The target is the UPF0212 protein Mpal_1084 from Methanosphaerula palustris, or possibly one domain of it: MPDYMVTLESAWIIKDVKTMDDAISIAIGEAGKRLNPAAKYVEIETGMMVCPLCNKALNCAVVVANTALVGLTLQMKVFRAESEEHAVRIAKSVIGKALRDVPLNVQDVQEL

The starting binder is an antibody Fv: VH: QITLKESGPTLVKPTQTLTLTCTVSGFPLILDNVHWIRQPPGKALEWLGVIKKSGLKYYNAAFMSRLTITKDNSKNQVVLTMNNMDPVDTATYYCARLVNLFHKEVYWGQGTLVTVSS VL: DIQMTQSPSSLSASVGDRVTITCKASQDVRIFLAWYQQKPGKAPKLLIYDAKKLQTGVPDRFSGSGYGTDFTFTISSLQPEDIATYFCQQTFDPPRTFGQGTKLEIK

Here is the predicted structure of the unmutated complex.
């Protein structure tokens, strides 16, 4: 059975922050803390976001009125899955359980 | 251009605490992980630990009781602290960015030789 | 911890020779194995990652193969500048342990 790399995008709301760098740091720290039991198989990266209206690339964070929306990309190794669909289901279950209340979408699935 | 550079004392007495600073340039510490590795003279490389971009830390169990890794993102510095140094801890100490799932570019510091003797 | 065993510990070969070094992991590491070259007084240089993928700027005389526990590193035609110590490292699970090294010399 093949191994897979599943890539998810996630959205984070960070309150009481003035700069993009601080918002990103807080989001990455919180993601790491919550993912800790599974963290050795999950990597966290800042995402490049694309505005759906104008198709311009956005930074992974936007700060307005001391509140930030931060996009994080999560990659998970999934070993010995039966299919891509099975690998996605495992990744969403593991990460979704750890990150309850964090919106997640599948971006990509790649056989290793 | 990405660089890492180790700094700190080159001579430490037995039982003292070693503190080494890795200063990074060309990337912010919130965007990648930093590893510490050492190499005793003429011997194999030993992986000591990592501080991840998230602030999570993983240590080699053999050193865990006396090893601490911290970072200051605003200063671009990662700090290794190792208590109760012994002559067997004489080694060249490296900080490095290693492969991960997102990128395969690897950067090592030049290393700093730390000698532990009376 | 995953132990990495390299063989041979030292090797002497002539320019133009094919050189083979092996690395054995105590547990399955899938593809997650790297090969490094280290010259005296220098930091290690990554040659190969993910068992067989060549790092940017590394000559194609270097190659790697293997999966799981048994890995092979090959220099297809040894050059004088290849005198170094070579290390494998598993990158599957912390601690990211290294093999003990293989010292390569030219006859």
């Amino acid at each position: 059975m093949p191994d897979y790399m599943v890539t998810l995008e996630s959205a984070w709301i960070i309150k009481d922050v003035k700069t993009m760098d601080d918002a990103i740091s807080i989001a990455i720290g919180e993601a790491g803390k919550r993912l800790n039991p599974a963290a050795k198989y999950v990597e966290i990266e800042t995402g490049m976001m694309v505005c759906p209206l104008c198709n311009k690339a956005l930074n992974c964070a936007v700060v307005v009125a001391n509140t930030a929306l931060v996009g994080l990309t999560l990659q998970m190794k999934v070993f010995r899955a039966e299919s891509e669909e099975h690998a996605v289901r495992i990744a969403k279950s593991v990460i979704g359980k750890a990150l309850r209340d964090v919106p997640l979408n599948v971006q990509d699935v790649q056989e290793l | 251009q990405i660089t890492l550079k180790e700094s700190g004392p080159t001579l430490v007495k037995p039982t003292q605490t070693l503190t080494l600073t890795c200063t990074v340039s060309g990337f912010p510490l919130i965007l990648d992980n930093v590893h510490w590795i050492r190499q005793p003279p003429g011997k194999a490389l030993e992986w000591l630990g990592v501080i991840k971009k998230s602030g999570l830390k993983y240590y080699n169990a053999a050193f865990m009781s006396r090893l601490t890794i911290t970072k200051d993102n605003s200063k671009n510095q990662v700090v290794l602290t190792m208590n109760n140094m012994d002559p067997v801890d004489t080694a060249t100490y490296y900080c490095a960015r290693l492969v991960n799932l997102f990128h395969k570019e690897v950067y090592w510091g030049q290393g700093t030789l730390v000698t532990v003797s009376s | 911890d995953i132990q990495m065993t390299q063989s041979p510990s030292s090797l002497s070969a002539s320019v133009g020779d094919r050189v083979t070094i092996t690395c054995k992991a105590s547990q399955d590491v899938r593809i997650f194995l790297a090969w490094y070259q280290q010259k005296p007084g220098k930091a290690p240089k990554l040659l190969i990652y993910d068992a067989k993928k060549l790092q940017t700027g590394v000559p194609d005389r270097f190659s790697g193969s293997g999966y799981g526990t048994d890995f092979t590193f090959t220099i297809s035609s040894l050059q004088p500048e290849d005198i170094a110590t070579y290390f494998c490292q598993q990158t599957f699970d912390p601690p990211r342990t290294f093999g003990q090294g293989t010292k390569l010399e030219i006859k």

Binder residues carry the prefix H: for the heavy chain or L: for the light chain, and target residues have no prefix. Numbering runs sequentially along each chain rather than following an antibody scheme. All structures and binding effects here are computed, not measured, and may be mistaken.

The site has three parts. On a helical face, H:I30, H:S54 and H:L56 cover I24, S25, I28 and G32. On the neighbouring strands, H:K52 and H:K53 pair with the acidic E43 and E45, while H:L101 and H:F102 of CDR-H3 lie across E43 and Q75. The light chain meets a mostly charged patch of D3, K40, K77, F79 and R80. Each trial mutates the incumbent, the best design so far, and is compared with it.

## Trial 1: L:R30V

My guess is that L:R30V leaves predicted binding about unchanged. In CDR-L1, the arginine forms a salt bridge with D3 and rests against F79 and R80, which puts two positive charges close together. Valine gives up both the attraction and the repulsion, so the effects may cancel, although its placement is too uncertain to check. The starting design remains the incumbent.

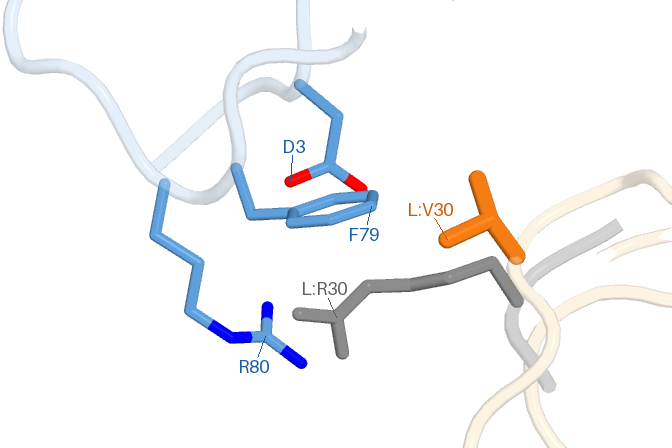
L:R30V is shown near D3, F79 and R80, with the old side chain gray, the new one orange and target residues blue. Throughout, dashed lines are the polar contacts of just the one model drawn; the text counts only contacts that most of the models share.

## Trial 2: H:L101D/L:R30E/L:F92V

With H:L101D/L:R30E/L:F92V, the binder likely ranks below the incumbent. Beforehand, H:L101 touches M5, E43, Q75 and K77, L:R30 pairs with D3, and L:F92 leans on F79. The mutant has no reliable pose. Its new acids could be repelled by E43 and D3, and valine may be too short to reach F79, but these effects cannot be separated. All three mutations are dropped.

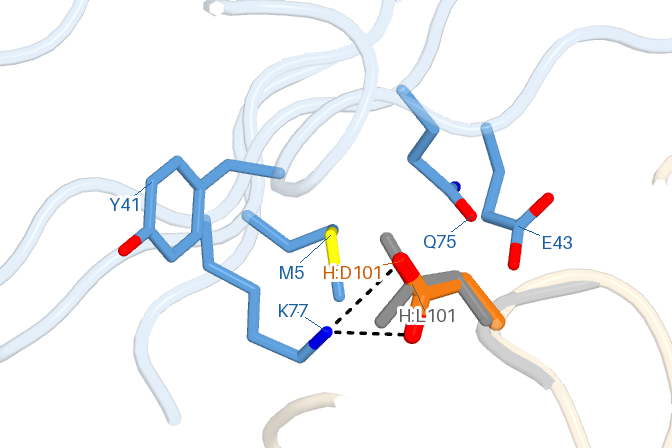
H:L101D is shown among M5, Y41, E43, Q75 and K77.

## Trial 3: L:R30N

Following L:R30N, the binder is predicted to bind more weakly, so arginine stays. Asparagine cannot form the salt bridge to D3, but neither can the tolerated valine. Perhaps a short polar amide suits the neighbourhood of F79 less well than valine or the long hydrocarbon stem of arginine. No dependable structure is available to confirm this.

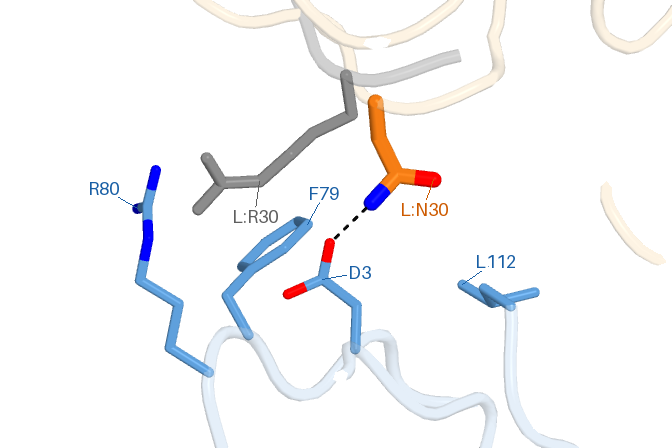
L:R30N is shown beside target residues D3, F79, R80 and L112.

## Trial 4: H:K52S/L:R30E/L:F92M

I expect H:K52S/L:R30E/L:F92M to weaken binding. The set removes the lysine paired with E43, reverses the charge facing D3 and replaces the ring against F79 with a flexible chain. Losing two salt bridges together is a plausible cost, but the new contacts are unresolved and no single mutation can be blamed. The incumbent stands.

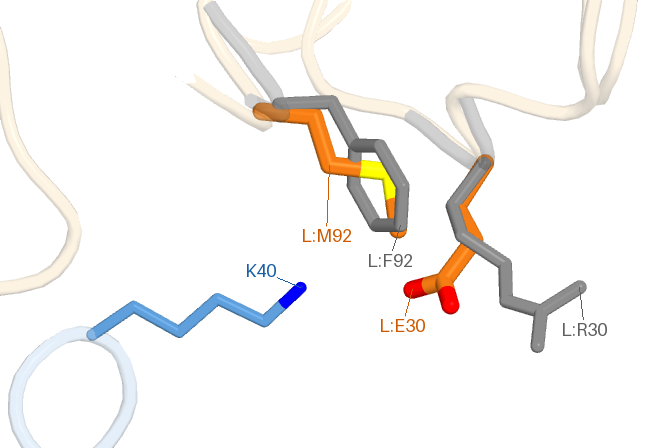
L:R30E/L:F92M is shown with K40, the old binder laid onto the new pose.

## Trial 5: H:S54V/H:Y58I/L:F32I

With H:S54V/H:Y58I/L:F32I, the binder likely falls below the incumbent, and the set is discarded. Originally H:S54 meets I28, H:Y58 grazes N36, A39 and K40, and L:F32 lies against K77. All three replacements branch close to the backbone and may fit these spaces poorly, though the model cannot place them with confidence.

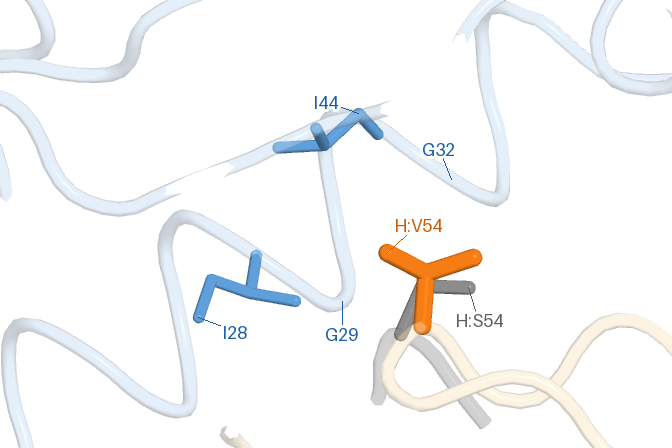
H:S54V is shown near I28, G29, G32 and I44.

## Trial 6: H:L101G

Following H:L101G, the binder is predicted to bind far more strongly. Leucine presses on M5, E43, Q75 and K77, whereas glycine only brushes E43 and Q75. A contact is therefore not always a benefit. The leucine may crowd a largely polar surface, or glycine may let CDR-H3 adopt a more suitable backbone shape. This mutant becomes the incumbent.

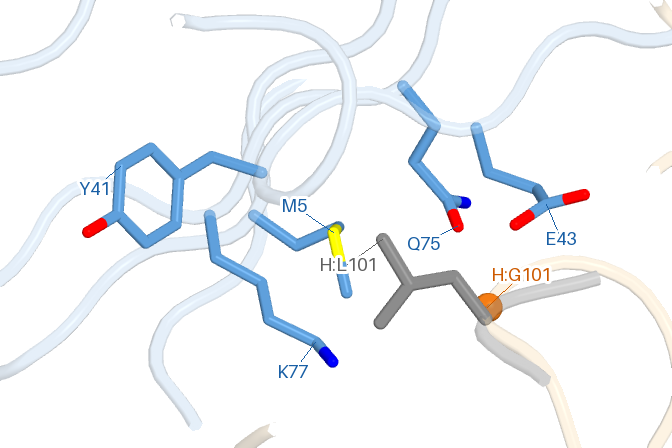
H:L101G is shown among M5, Y41, E43, Q75 and K77.

## Trial 7: H:Y58M/H:G101L/L:F92I

My guess is that H:Y58M/H:G101L/L:F92I greatly weakens modelled binding. It changes a glancing contact with A39 and K40, restores leucine near E43 and Q75, and removes a ring from beside F79. Given the previous trial, the leucine is the natural suspect, but the other mutations may contribute and the new pose is uncertain. None is kept.

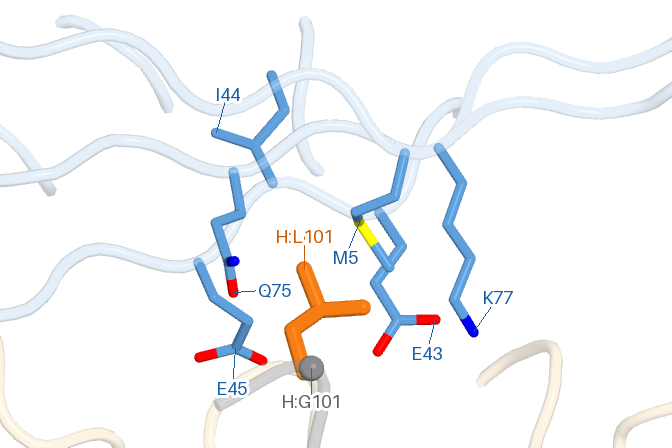
H:G101L is shown with M5, E43, I44, E45, Q75 and K77.

## Trial 8: H:N33H/H:K52N/H:F102H

With H:N33H/H:K52N/H:F102H, the binder likely ranks far below the incumbent, which is retained. All three original residues engage E43: H:N33 by a hydrogen bond, H:K52 by a salt bridge, and H:F102 by packing that extends over I44, E45, T73 and Q75. No trustworthy pose emerges, but disturbing them together plausibly undermines the hold on this strand.

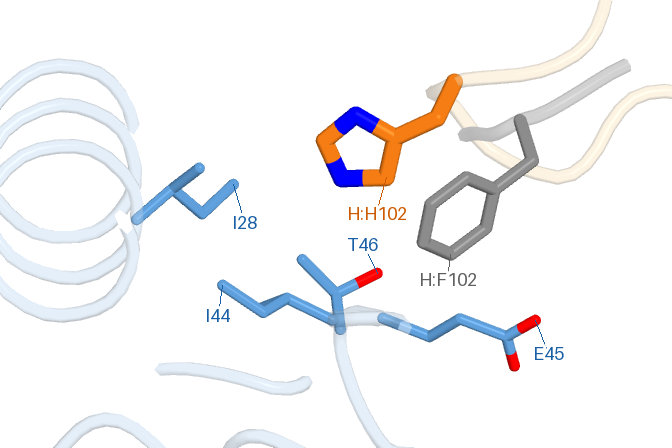
H:F102H is shown with I28, I44, E45 and T46, the old binder laid onto the new pose.

## Trial 9: H:Y58M

Following H:Y58M, the binder is expected to bind about as strongly as before. Tyrosine skims A39 and K40, and methionine skims only K40. Elsewhere, H:K52 trades its E43 salt bridge for a hydrogen bond to the A39 backbone, H:N33 loses its bond to E43, and H:I30 leaves I24. Meanwhile H:L56 gains N36 and L:P94 gains K40, so the shifts may balance. Tyrosine stays, and the result suggests that the loss in trial 7 comes mainly from the other two mutations.

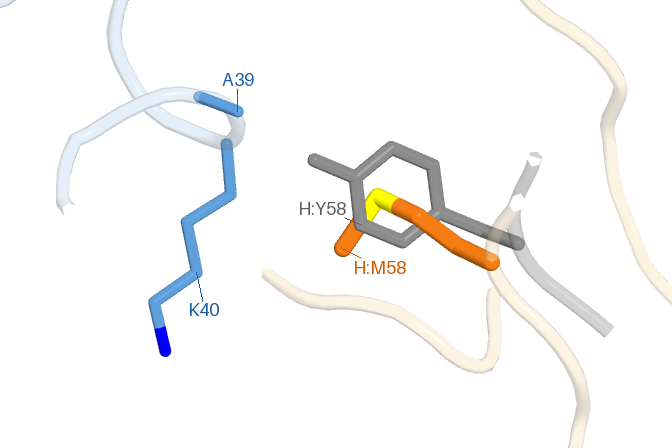
H:Y58M is shown beside A39 and K40.

## Trial 10: H:F102Q

My prediction is that H:F102Q probably weakens binding. Of the broad patch covered by phenylalanine, glutamine keeps only Q75, adding a backbone hydrogen bond there. New hydrogen bonds also link H:N100 to E43 and L:D93 to Y41, and L:P94 reaches K40. These gains seem not to replace a flat ring spread across the strands, so phenylalanine stays.

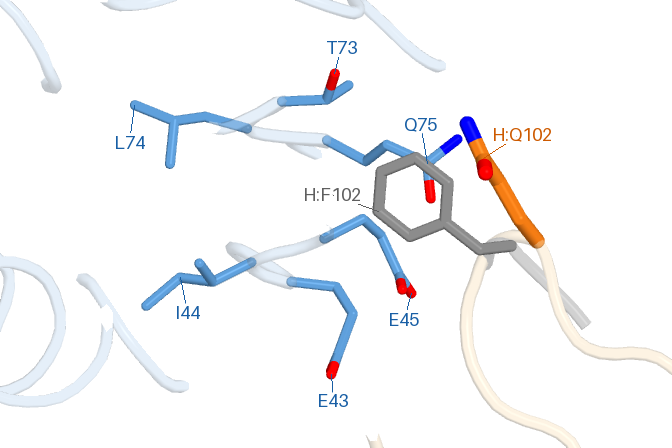
H:F102Q is shown with E43, I44, E45, T73 and Q75.

## Trial 11: H:I30F

With H:I30F, the binder likely ranks above the incumbent. This CDR-H1 residue keeps its contacts with I24 and S25 and now extends to D21. The larger ring presumably covers more of the helical face, outweighing a lost contact between L:F32 and F79. H:I30F joins H:L101G in the new incumbent.

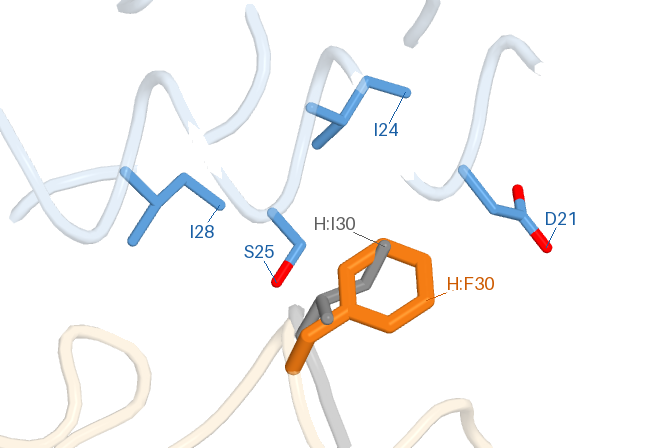
H:I30F is shown near D21, I24, S25 and I28.

## Trial 12: L:R30Y

Following L:R30Y, the binder is predicted to hold the target more weakly. Tyrosine still touches D3 and F79 but loses the salt bridge and the R80 contact. H:H103 also loses a hydrogen bond to E45, and H:Y58 leaves K40. New packing by H:L56 on N36, L:F32 on F79 and L:F92 on Y41 apparently does not compensate. Since valine is tolerated in trial 1, the ring's shape may matter more than the missing charge. Arginine is retained.

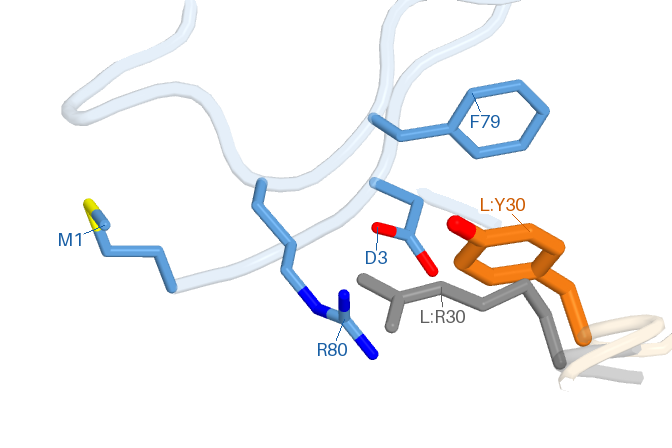
L:R30Y is shown beside M1, D3, F79 and R80.

## Trial 13: H:K52E/H:S54T/H:L56I

My guess is that H:K52E/H:S54T/H:L56I strengthens predicted binding. In CDR-H2, H:T54 keeps I28 and adds G32, while H:I56 keeps G32 and adds N36. H:E52 gives up the E43 salt bridge and finds no lasting partner on the target. Closer packing along the helix may explain the gain, although no mutation is tested alone. All three enter the incumbent.

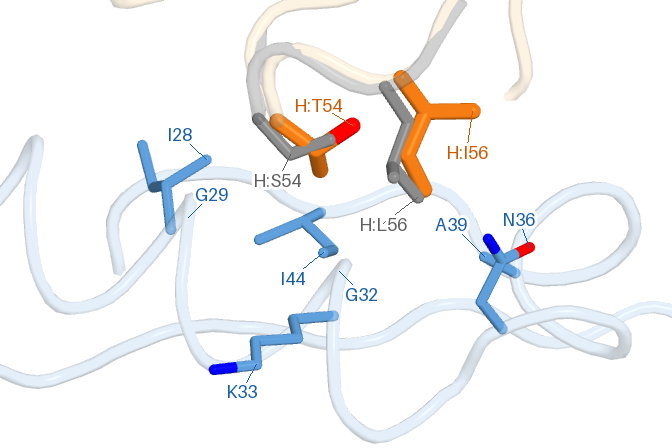
H:S54T/H:L56I is shown with target residues including I28, G32 and N36.

## Trial 14: H:F30I/H:I56F/H:K57T

With H:F30I/H:I56F/H:K57T, the binder likely ranks far below the incumbent. H:I30 holds only I24, giving up D21 and S25. H:F56 still meets G32 and N36, and neither H:K57 nor H:T57 steadily touches the target. Contacts from H:N33 to E43, H:T54 to I28 and H:H103 to E45 disappear, while L:F92 gains Y41 and L:D93 gains packing against K40. Undoing H:I30F probably costs something, and the bulkier H:F56 may displace its neighbours. The set is rejected.

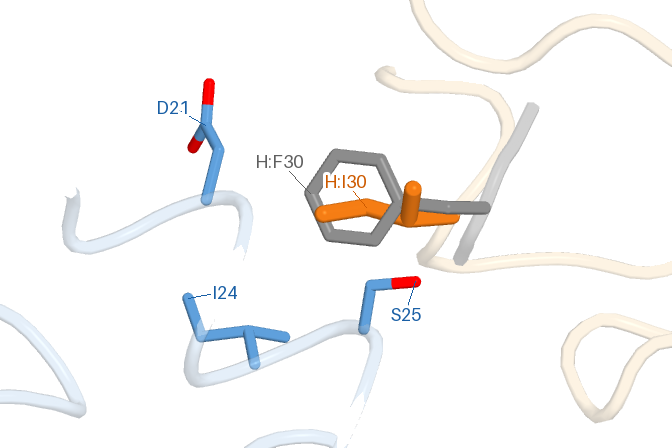
H:F30I is shown near D21, I24 and S25.

## The resulting design

The best design comes from trial 13, carries H:I30F/H:K52E/H:S54T/H:L56I/H:L101G and is predicted to bind far better than the start: VH: QITLKESGPTLVKPTQTLTLTCTVSGFPLFLDNVHWIRQPPGKALEWLGVIEKTGIKYYNAAFMSRLTITKDNSKNQVVLTMNNMDPVDTATYYCARLVNGFHKEVYWGQGTLVTVSS VL: DIQMTQSPSSLSASVGDRVTITCKASQDVRIFLAWYQQKPGKAPKLLIYDAKKLQTGVPDRFSGSGYGTDFTFTISSLQPEDIATYFCQQTFDPPRTFGQGTKLEIK

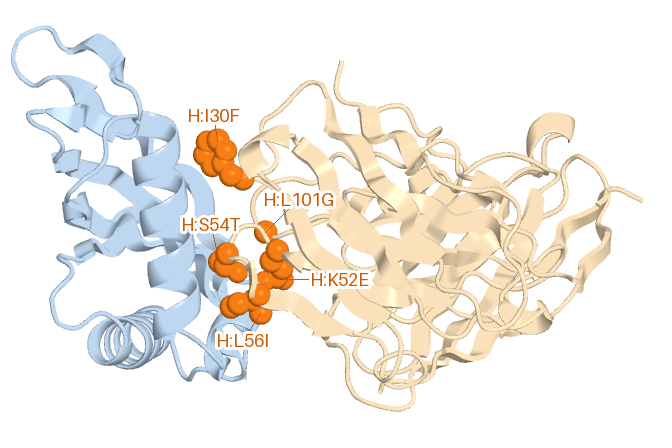
The whole final complex is shown with the target pale blue, the binder pale orange and the side chains that differ from the start as orange spheres.

On the helical face, the predictions favor an aromatic H:F30 over D21, I24 and S25. They also favor the compact, branched H:T54 and H:I56 along I28, G32 and N36, at least in combination with H:E52.

On the strands, they favor a minimal H:G101 next to the broad ring of H:F102, with polar partners for the target's acids. In the confidently modelled final interface, H:K53 bridges both E43 and E45 and bonds to the I44 backbone, while H:N33 and H:H103 hydrogen-bond to E43 and E45 respectively.

The unchanged light chain supplies complementary charges, with L:D28 facing R80, L:R30 facing D3 and L:D93 facing K40. L:Y67 also bonds to D3, and the rings of L:F32 and L:F92 cover F79. Most of these roles rest on modelled contacts rather than single mutations.

The predictions argue against leucine at H:101, asparagine or tyrosine at L:30 and, less certainly, glutamine at H:102. They also disfavor the combinations that place an acid opposite D3 or replace several partners of E43 at once.